Side-chain requirements of a nanobody modelled against a thioredoxin-like fold protein

The target was a thioredoxin-like fold domain-containing protein from Micrococcales: MRTPATSPSARITVLSAPACHFCEDADAAIEAIGQDFAIEVEHLAIESPEGARLVAEHRPAMTPLVLVDGEFFSAGRLPRRKMIRMLSRRASDAETLALMNGVHRGQ

The starting nanobody, numbered sequentially along its chain, was: QVQLVESGGGLVQAEGSLRLSCLVSGDNTFFGALGWYRQAPGKQREFVARIIGINRTKYADSVRGRFTISKDNSKKTLYLQMGSLQPEDTAVYYCRLLVDEEYWGQGTQVTVSS

Predicted starting complex, target first:
Amino acid sequence: MRTPATSPSARITVLSAPACHFCEDADAAIEAIGQDFAIEVEHLAIESPEGARLVAEHRPAMTPLVLVDGEFFSAGRLPRRKMIRMLSRRASDAETLALMNGVHRGQ
Amino acid sequence: QVQLVESGGGLVQAEGSLRLSCLVSGDNTFFGALGWYRQAPGKQREFVARIIGINRTKYADSVRGRFTISKDNSKKTLYLQMGSLQPEDTAVYYCRLLVDEEYWGQGTQVTVSS
Repeated sequence: MRTPATSPSARITVLSAPACHFCEDADAAIEAIGQDFAIEVEHLAIESPEGARLVAEHRPAMTPLVLVDGEFFSAGRLPRRKMIRMLSRRASDAETLALMNGVHRGQ
Repeated sequence: QVQLVESGGGLVQAEGSLRLSCLVSGDNTFFGALGWYRQAPGKQREFVARIIGINRTKYADSVRGRFTISKDNSKKTLYLQMGSLQPEDTAVYYCRLLVDEEYWGQGTQVTVSS
């Protein structure tokens, strides 16, 4: 028997600049969140080729630019309550979806 | 301002039961990761249980099957139902909340006599 595969609740991309206080704040918040929530975190520098592309696409007014599953989430000071509320809702939705789909558990 | 106040601790005989409560105050604060930790004299604080969202729970192996975490959103109260208590469960129990920052209660003493 196999246990169900566990996947992250969210993929979080943090696009940062050097010496950025809001970036440091976001990093600390995301680290704390990751202790309780299943998240995958990718850090990108604003100067990197992918970073430049994301800036052109999302045109953030401030750093860090934070994406959740590739979609705009925030720019500037990370709205910690907003992120934690979103992750909490996903955790509840995932449980509901598993029950509705009849996901089998080992024993 | 966020405050966590535990209650329900006390002295209980082995194999007994207790229910701990943690009242969370502050506007829009009763969500995120809520949990219980404990610290016995001379030991490090250790994880007991956590609840996220409606009912996503996790338990330390040492309490699985004996303890149940739950919450009542209307009362803004987190619970820990502790059954089959043993002397090794003797500790100060702390309520924890991660809603934006990490918040801790003052703790409530649980003492299990043999």

None of these binders was made or assayed, so all structures and effects on binding are predictions.

The first mutant changed R to L at position 56, in CDR2, and was predicted to improve binding. The arginine had grazed the target's A91 and A94, and the leucine grazed only A91. Elsewhere, the binder's R50 lost its salt bridge to target D36, and its I54 lost a backbone hydrogen bond to target S92. These contacts did not explain the gain. The mutant became the baseline.

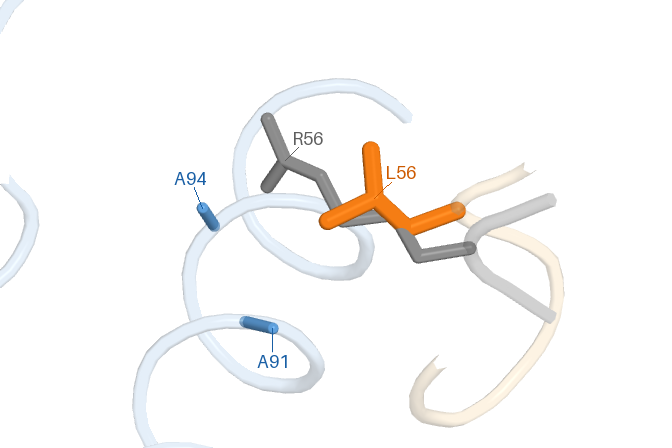
R to L at position 56, with the old side chain in gray, the new one in orange and target residues A91 and A94 in blue. The close-ups each come from a single predicted structure, whose polar contacts are dashed; only those that persist from model to model count as bonds in the text.

Changing F to M at position 31, in CDR1, was predicted to impair binding severely. The phenylalanine had rested against R81, I84 and R85 on a target helix, whereas the mutant could not be placed reliably. A flat ring can cover both isoleucine and the aliphatic stems of arginines, and flexible methionine may have been a poor substitute. The baseline stood.

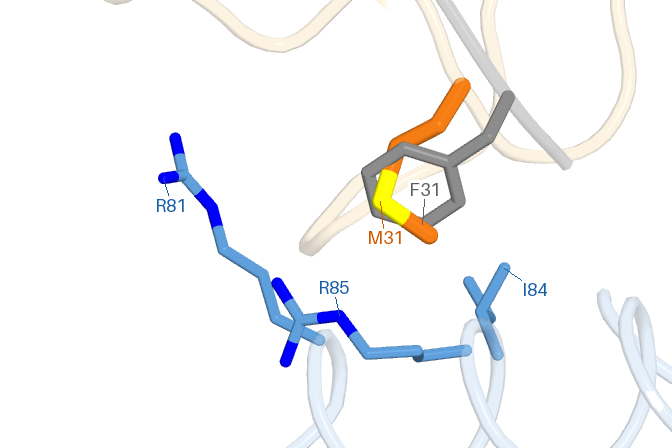
F to M at position 31, beside target R81, I84 and R85.

The edit F to Y at position 31 was also predicted to impair binding greatly, and was discarded. Of the phenylalanine's three target partners, tyrosine kept only R85, and the binder's R50 lost a hydrogen bond to the backbone of target D36. The added hydroxyl apparently altered how the ring sat, so aromatic character alone was not enough.

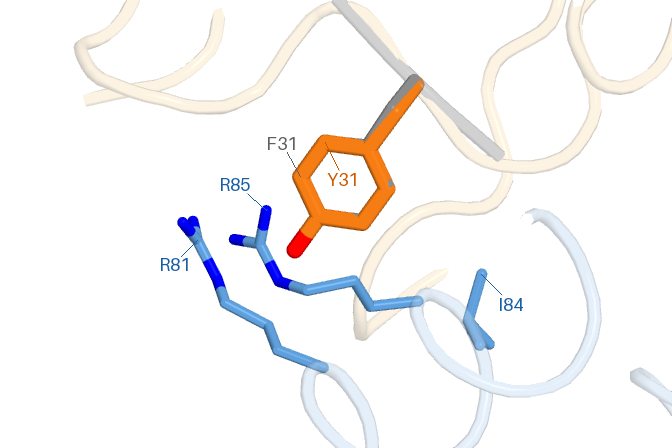
F to Y at position 31, beside target R81, I84 and R85.

Combining I to H at position 54, in CDR2, with D to W at position 100, in CDR3, was predicted to impair binding sharply. The binder's I54 had only skimmed target S92, E95 and T96, but D100 had packed against target R81 and formed a salt bridge with it. No dependable pose emerged. Losing the charge pair was a plausible cause, although the edits were not separated, and neither was kept.

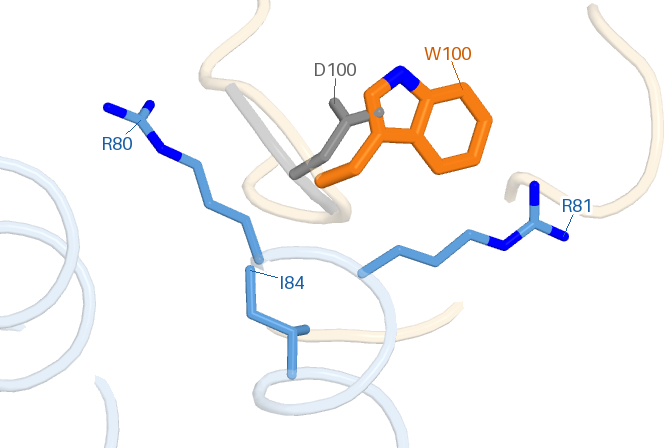
D to W at position 100, near target R80, R81 and I84.

The next mutant carried N to V at position 28 and F to K at position 31, both in CDR1, with I to F at position 52 in CDR2. It was predicted to impair binding severely and was dropped. In the baseline, N28 made a backbone hydrogen bond to target R81, and I52 lay against target D36 and F37. The mutant had no trustworthy pose. Lysine in place of the F31 ring would put a positive charge beside two target arginines, though any of the edits could have contributed.

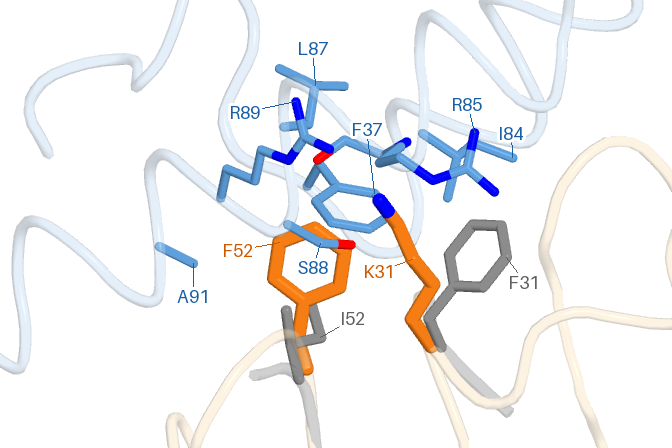
I to F at position 52 and F to K at position 31, overlaid on the earlier pose near target F37, I84, R85 and S88.

Together, D to Q at position 27, N to E at position 28 and V to M at position 99 were predicted to impair binding. Both edited CDR1 residues lost steady contact with the target, including the backbone hydrogen bond from position 28 to R81. In CDR3, M99 remained as peripheral as the valine had been. The binder's I52 also left target D36, and its D100 lost the salt bridge, suggesting a looser hold around target R81. The baseline was retained.

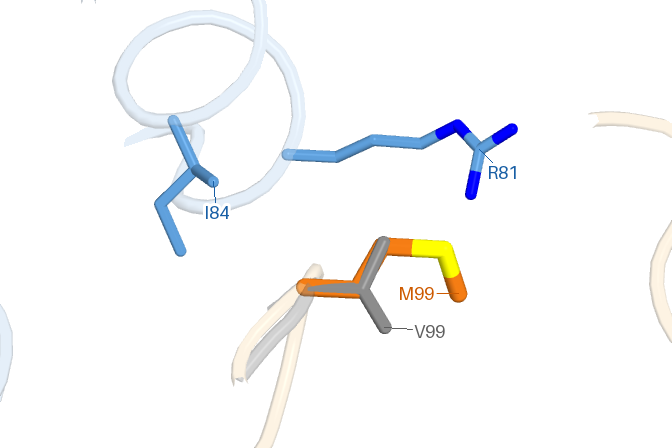
V to M at position 99, near target R81 and I84.

On its own, D to A at position 100 was predicted to impair binding greatly. Alanine still packed against target R81 but could not form the salt bridge. This single edit therefore pointed to the carboxylate as the main contribution of the position, and D100 stayed.

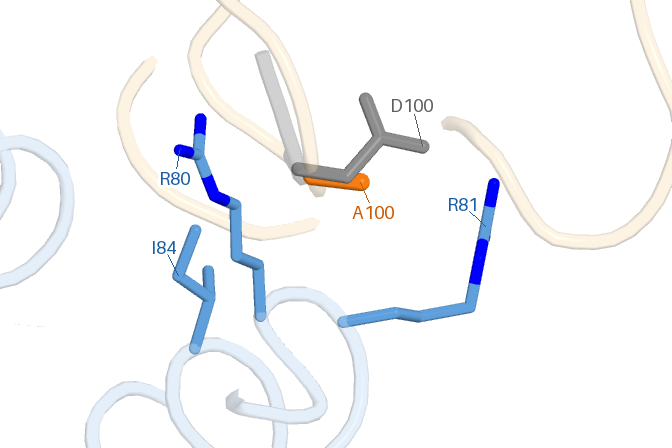
D to A at position 100, near target R80, R81 and I84.

A mutant with F to E at position 31 and L to V at position 98 was predicted to impair binding severely, and was set aside. The binder's L98, in CDR3, had packed against target I33 and I84, the latter shared with F31. With both replaced, the binding mode was uncertain. Glutamate might complement the nearby arginines, but the two edits removed much of the nonpolar surface covering I84.

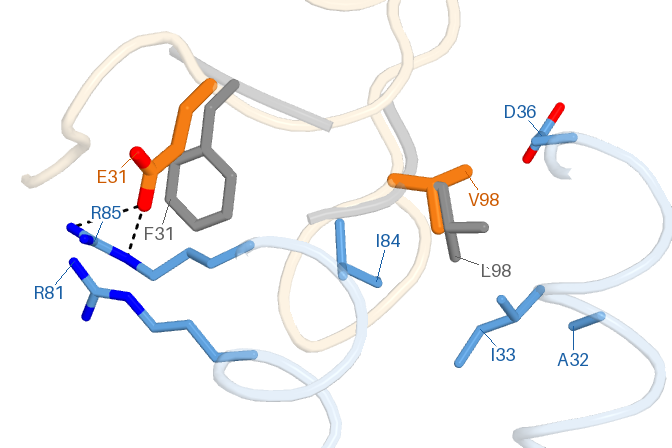
F to E at position 31 and L to V at position 98, near target I33, R81, I84 and R85.

Replacing G with F at position 32, in CDR1, was predicted to impair binding heavily. The glycine had made only glancing contact with target F37, I84 and S88, yet the mutant yielded no reliable complex. There may have been no room for a ring, or the loop may have needed the backbone freedom of glycine. G32 was kept.

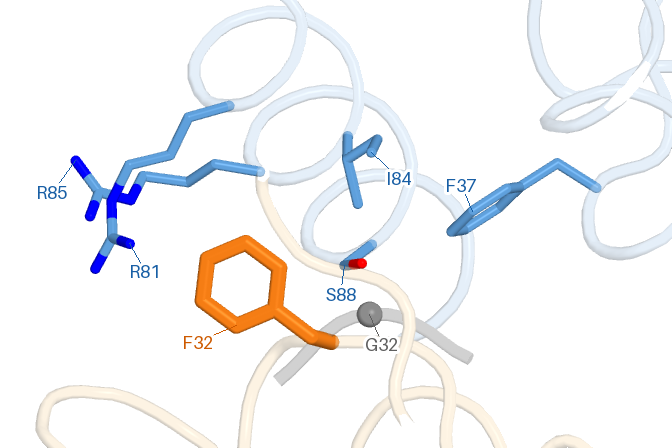
G to F at position 32, among target F37, I84, R85 and S88.

Binding was likewise predicted to be much impaired by G to A at position 32, A to Y at position 33 and L to F at position 98. The binder's small A33 had fitted against target D36 and F37, and its L98 against target I33 and I84. All three edits added bulk, and no convincing pose was found. Crowding was a reasonable inference, without implicating any one edit. The baseline was unchanged.

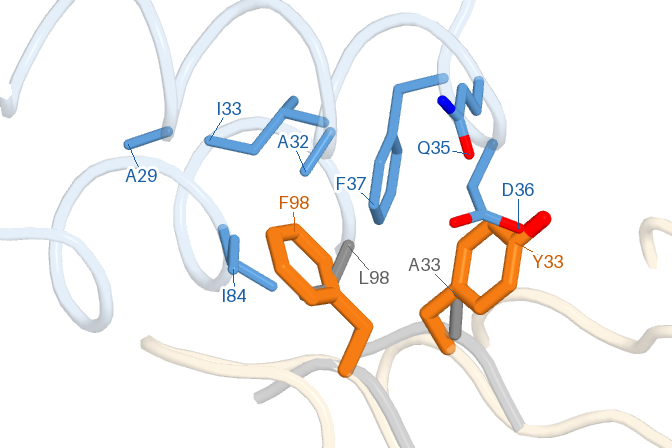
L to F at position 98 and A to Y at position 33, overlaid on the earlier pose near target I33, D36, F37 and I84.

The combination of N to D at position 28, T to V at position 29 and L to M at position 98 was predicted to improve binding. The binder's D28 preserved the backbone hydrogen bond to target R81 and added a salt bridge to R85, while V29 stayed marginal. M98 reached target A32 as well as I33 and I84. Binder I54 regained its hydrogen bond to target S92, although I52 lost its packing on D36. The new charge pair and the wider packing could both have helped. This mutant became the baseline.

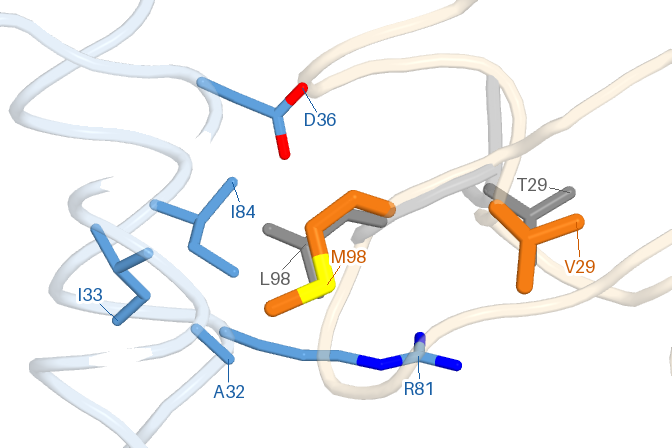
L to M at position 98 and T to V at position 29, near target A32, I33, R81 and I84.

Pairing I to S at position 54 with V to Y at position 99 was predicted to impair binding greatly. Y99 packed on target R81, which valine had merely brushed, but S54 lost the backbone hydrogen bond to target S92. The binder's D28 and R50 also lost hydrogen bonds, and its M98 left target I33. One added contact apparently did not offset such scattered losses, and the pair was rejected.

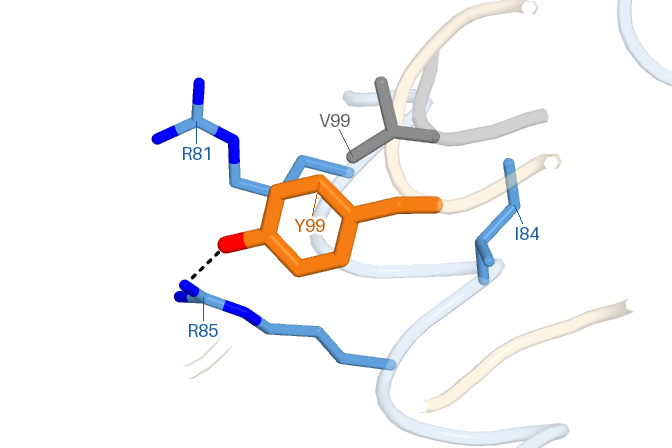
V to Y at position 99, beside target R81, I84 and R85.

Another mutant introduced V to W at position 29, F to R at position 31 and D to Y at position 100. It was predicted to impair binding severely. All three original residues had touched target R81, and their replacement left no credible pose. The F31 ring and the D100 charge, each costly to lose alone, were both gone, so the tryptophan could not be judged. The baseline remained.

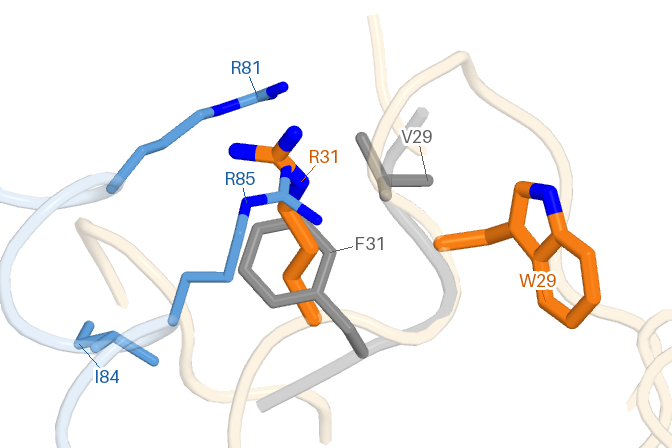
F to R at position 31 and V to W at position 29, overlaid on the earlier pose near target R81, I84 and R85.

With R to K at position 50, in CDR2, and M to H at position 98, the mutant was predicted to improve binding. The arginine had packed on target D36 and hydrogen-bonded to its backbone; lysine instead formed a salt bridge with D36 and bonded to the backbone of Q35. H98 retained the packing on target A32, I33 and I84 and added a hydrogen bond to D36, while binder N55 came to rest on target E95. Histidine, a ring with polar nitrogens, seemed suited to a nonpolar patch bordered by an acid, although the credit could not be divided. Both edits entered the baseline.

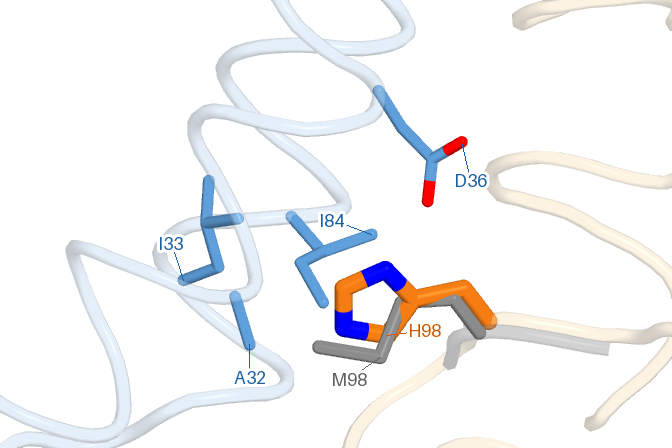
M to H at position 98, beside target A32, I33, D36 and I84.

The edits L to D at position 56 and H to L at position 98 were predicted to impair binding and were not adopted. L56, which by then packed on target E95, gave way to an aspartate that only grazed A91 and R105, perhaps repelled by the glutamate. L98 kept target I84 but lost A32, I33 and the hydrogen bond to D36. The binder's K50 gained a hydrogen bond to the D36 backbone, while its N55 lost one to target T96.

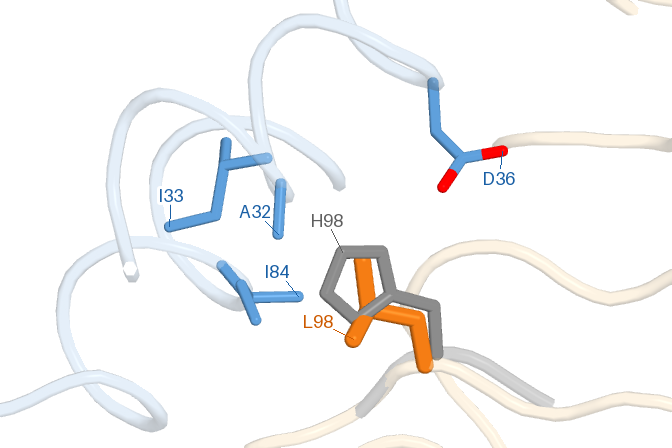
H to L at position 98, beside target A32, I33, D36 and I84.

Even the conservative edit I to L at position 52 was predicted to impair binding. Both isomers packed on target F37, and binder K50 gained a bond to the backbone of target D36. However, N55 lost its hydrogen bond to target T96, and L56 its packing on target E95. The altered branching may have shifted the rest of CDR2, and I52 was retained.

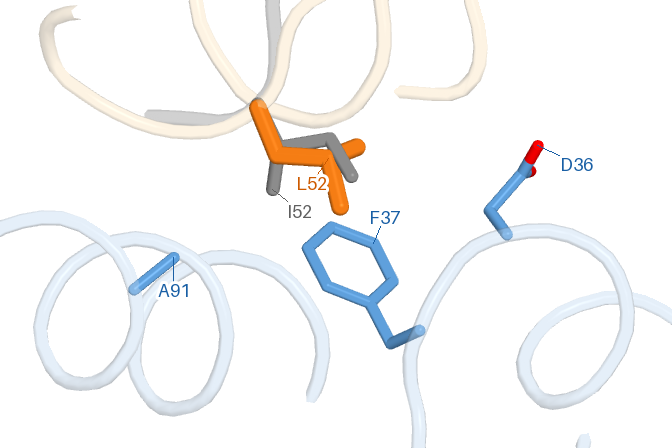
I to L at position 52, near target D36, F37 and A91.

A mutant combining K to R at position 50 with D to A at position 100 was predicted to impair binding greatly. R50 still formed a salt bridge with target D36, but A100 had none with R81, and a new one from binder D28 to R81 did not compensate. The CDR2 contacts with target E95 and T96 made by L56 and N55, respectively, were also lost. The earlier alanine mutant suggested that position 100 could account for much of the damage. The baseline held.

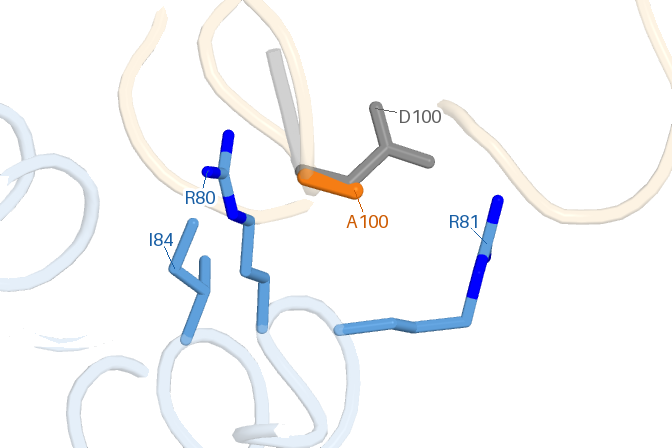
D to A at position 100, with target R80, R81 and I84.

Taken together, F to Y at position 31, V to H at position 99 and D to E at position 100 were predicted to impair binding. Y31 kept the packing on target R81 and R85, and both Y31 and H99 hydrogen-bonded to R81. E100 preserved its salt bridge to that residue, and binder D28 added another. These richer contacts did not explain the decline, though tyrosine had also fared poorly alone. The mutant was not carried forward.

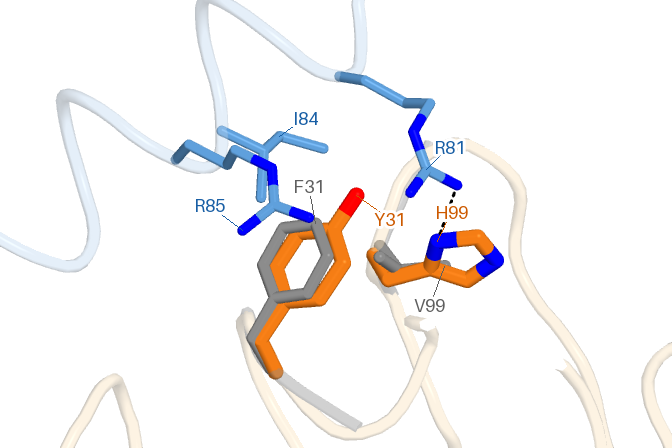
F to Y at position 31 and V to H at position 99, near target R81, I84 and R85.

The best design was thus the baseline carrying D28, V29, K50, L56 and H98. Its interface was modelled with confidence, and it was predicted to bind far better than the starting nanobody.

Its sequence was: QVQLVESGGGLVQAEGSLRLSCLVSGDDVFFGALGWYRQAPGKQREFVAKIIGINLTKYADSVRGRFTISKDNSKKTLYLQMGSLQPEDTAVYYCRLHVDEEYWGQGTQVTVSS

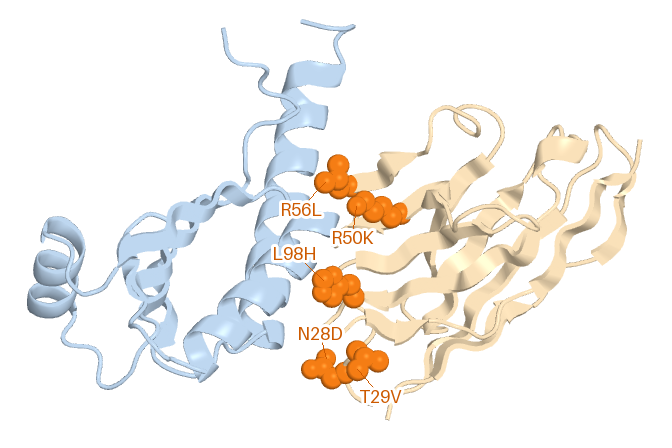
The final complex, with the target in pale blue, the binder in pale orange and the side chains that differ from the start as orange spheres.

Overall, the predictions favored a binder that matched two charged, helical sites on the target. At R81 and R85, they favored aspartates at binder positions 100 and 28, with a phenylalanine at 31 lying against the arginines. At target D36, they favored K50 and the unedited R96 as salt-bridge partners, together with H98, which hydrogen-bonded to the acid while covering target A32, I33 and I84. The support for D28, K50 and H98 came only from combined edits. Near target F37, the preferred binder residues were the small G32 and A33 and the branched I52, while I54, N55 and L56 lay along target S92, E95 and T96.

The predictions argued against replacing F31, even with tyrosine, removing the charge at position 100, placing a ring at 32 or exchanging I52 for leucine. Extra contacts with target R81 were not in themselves a route to better predicted binding.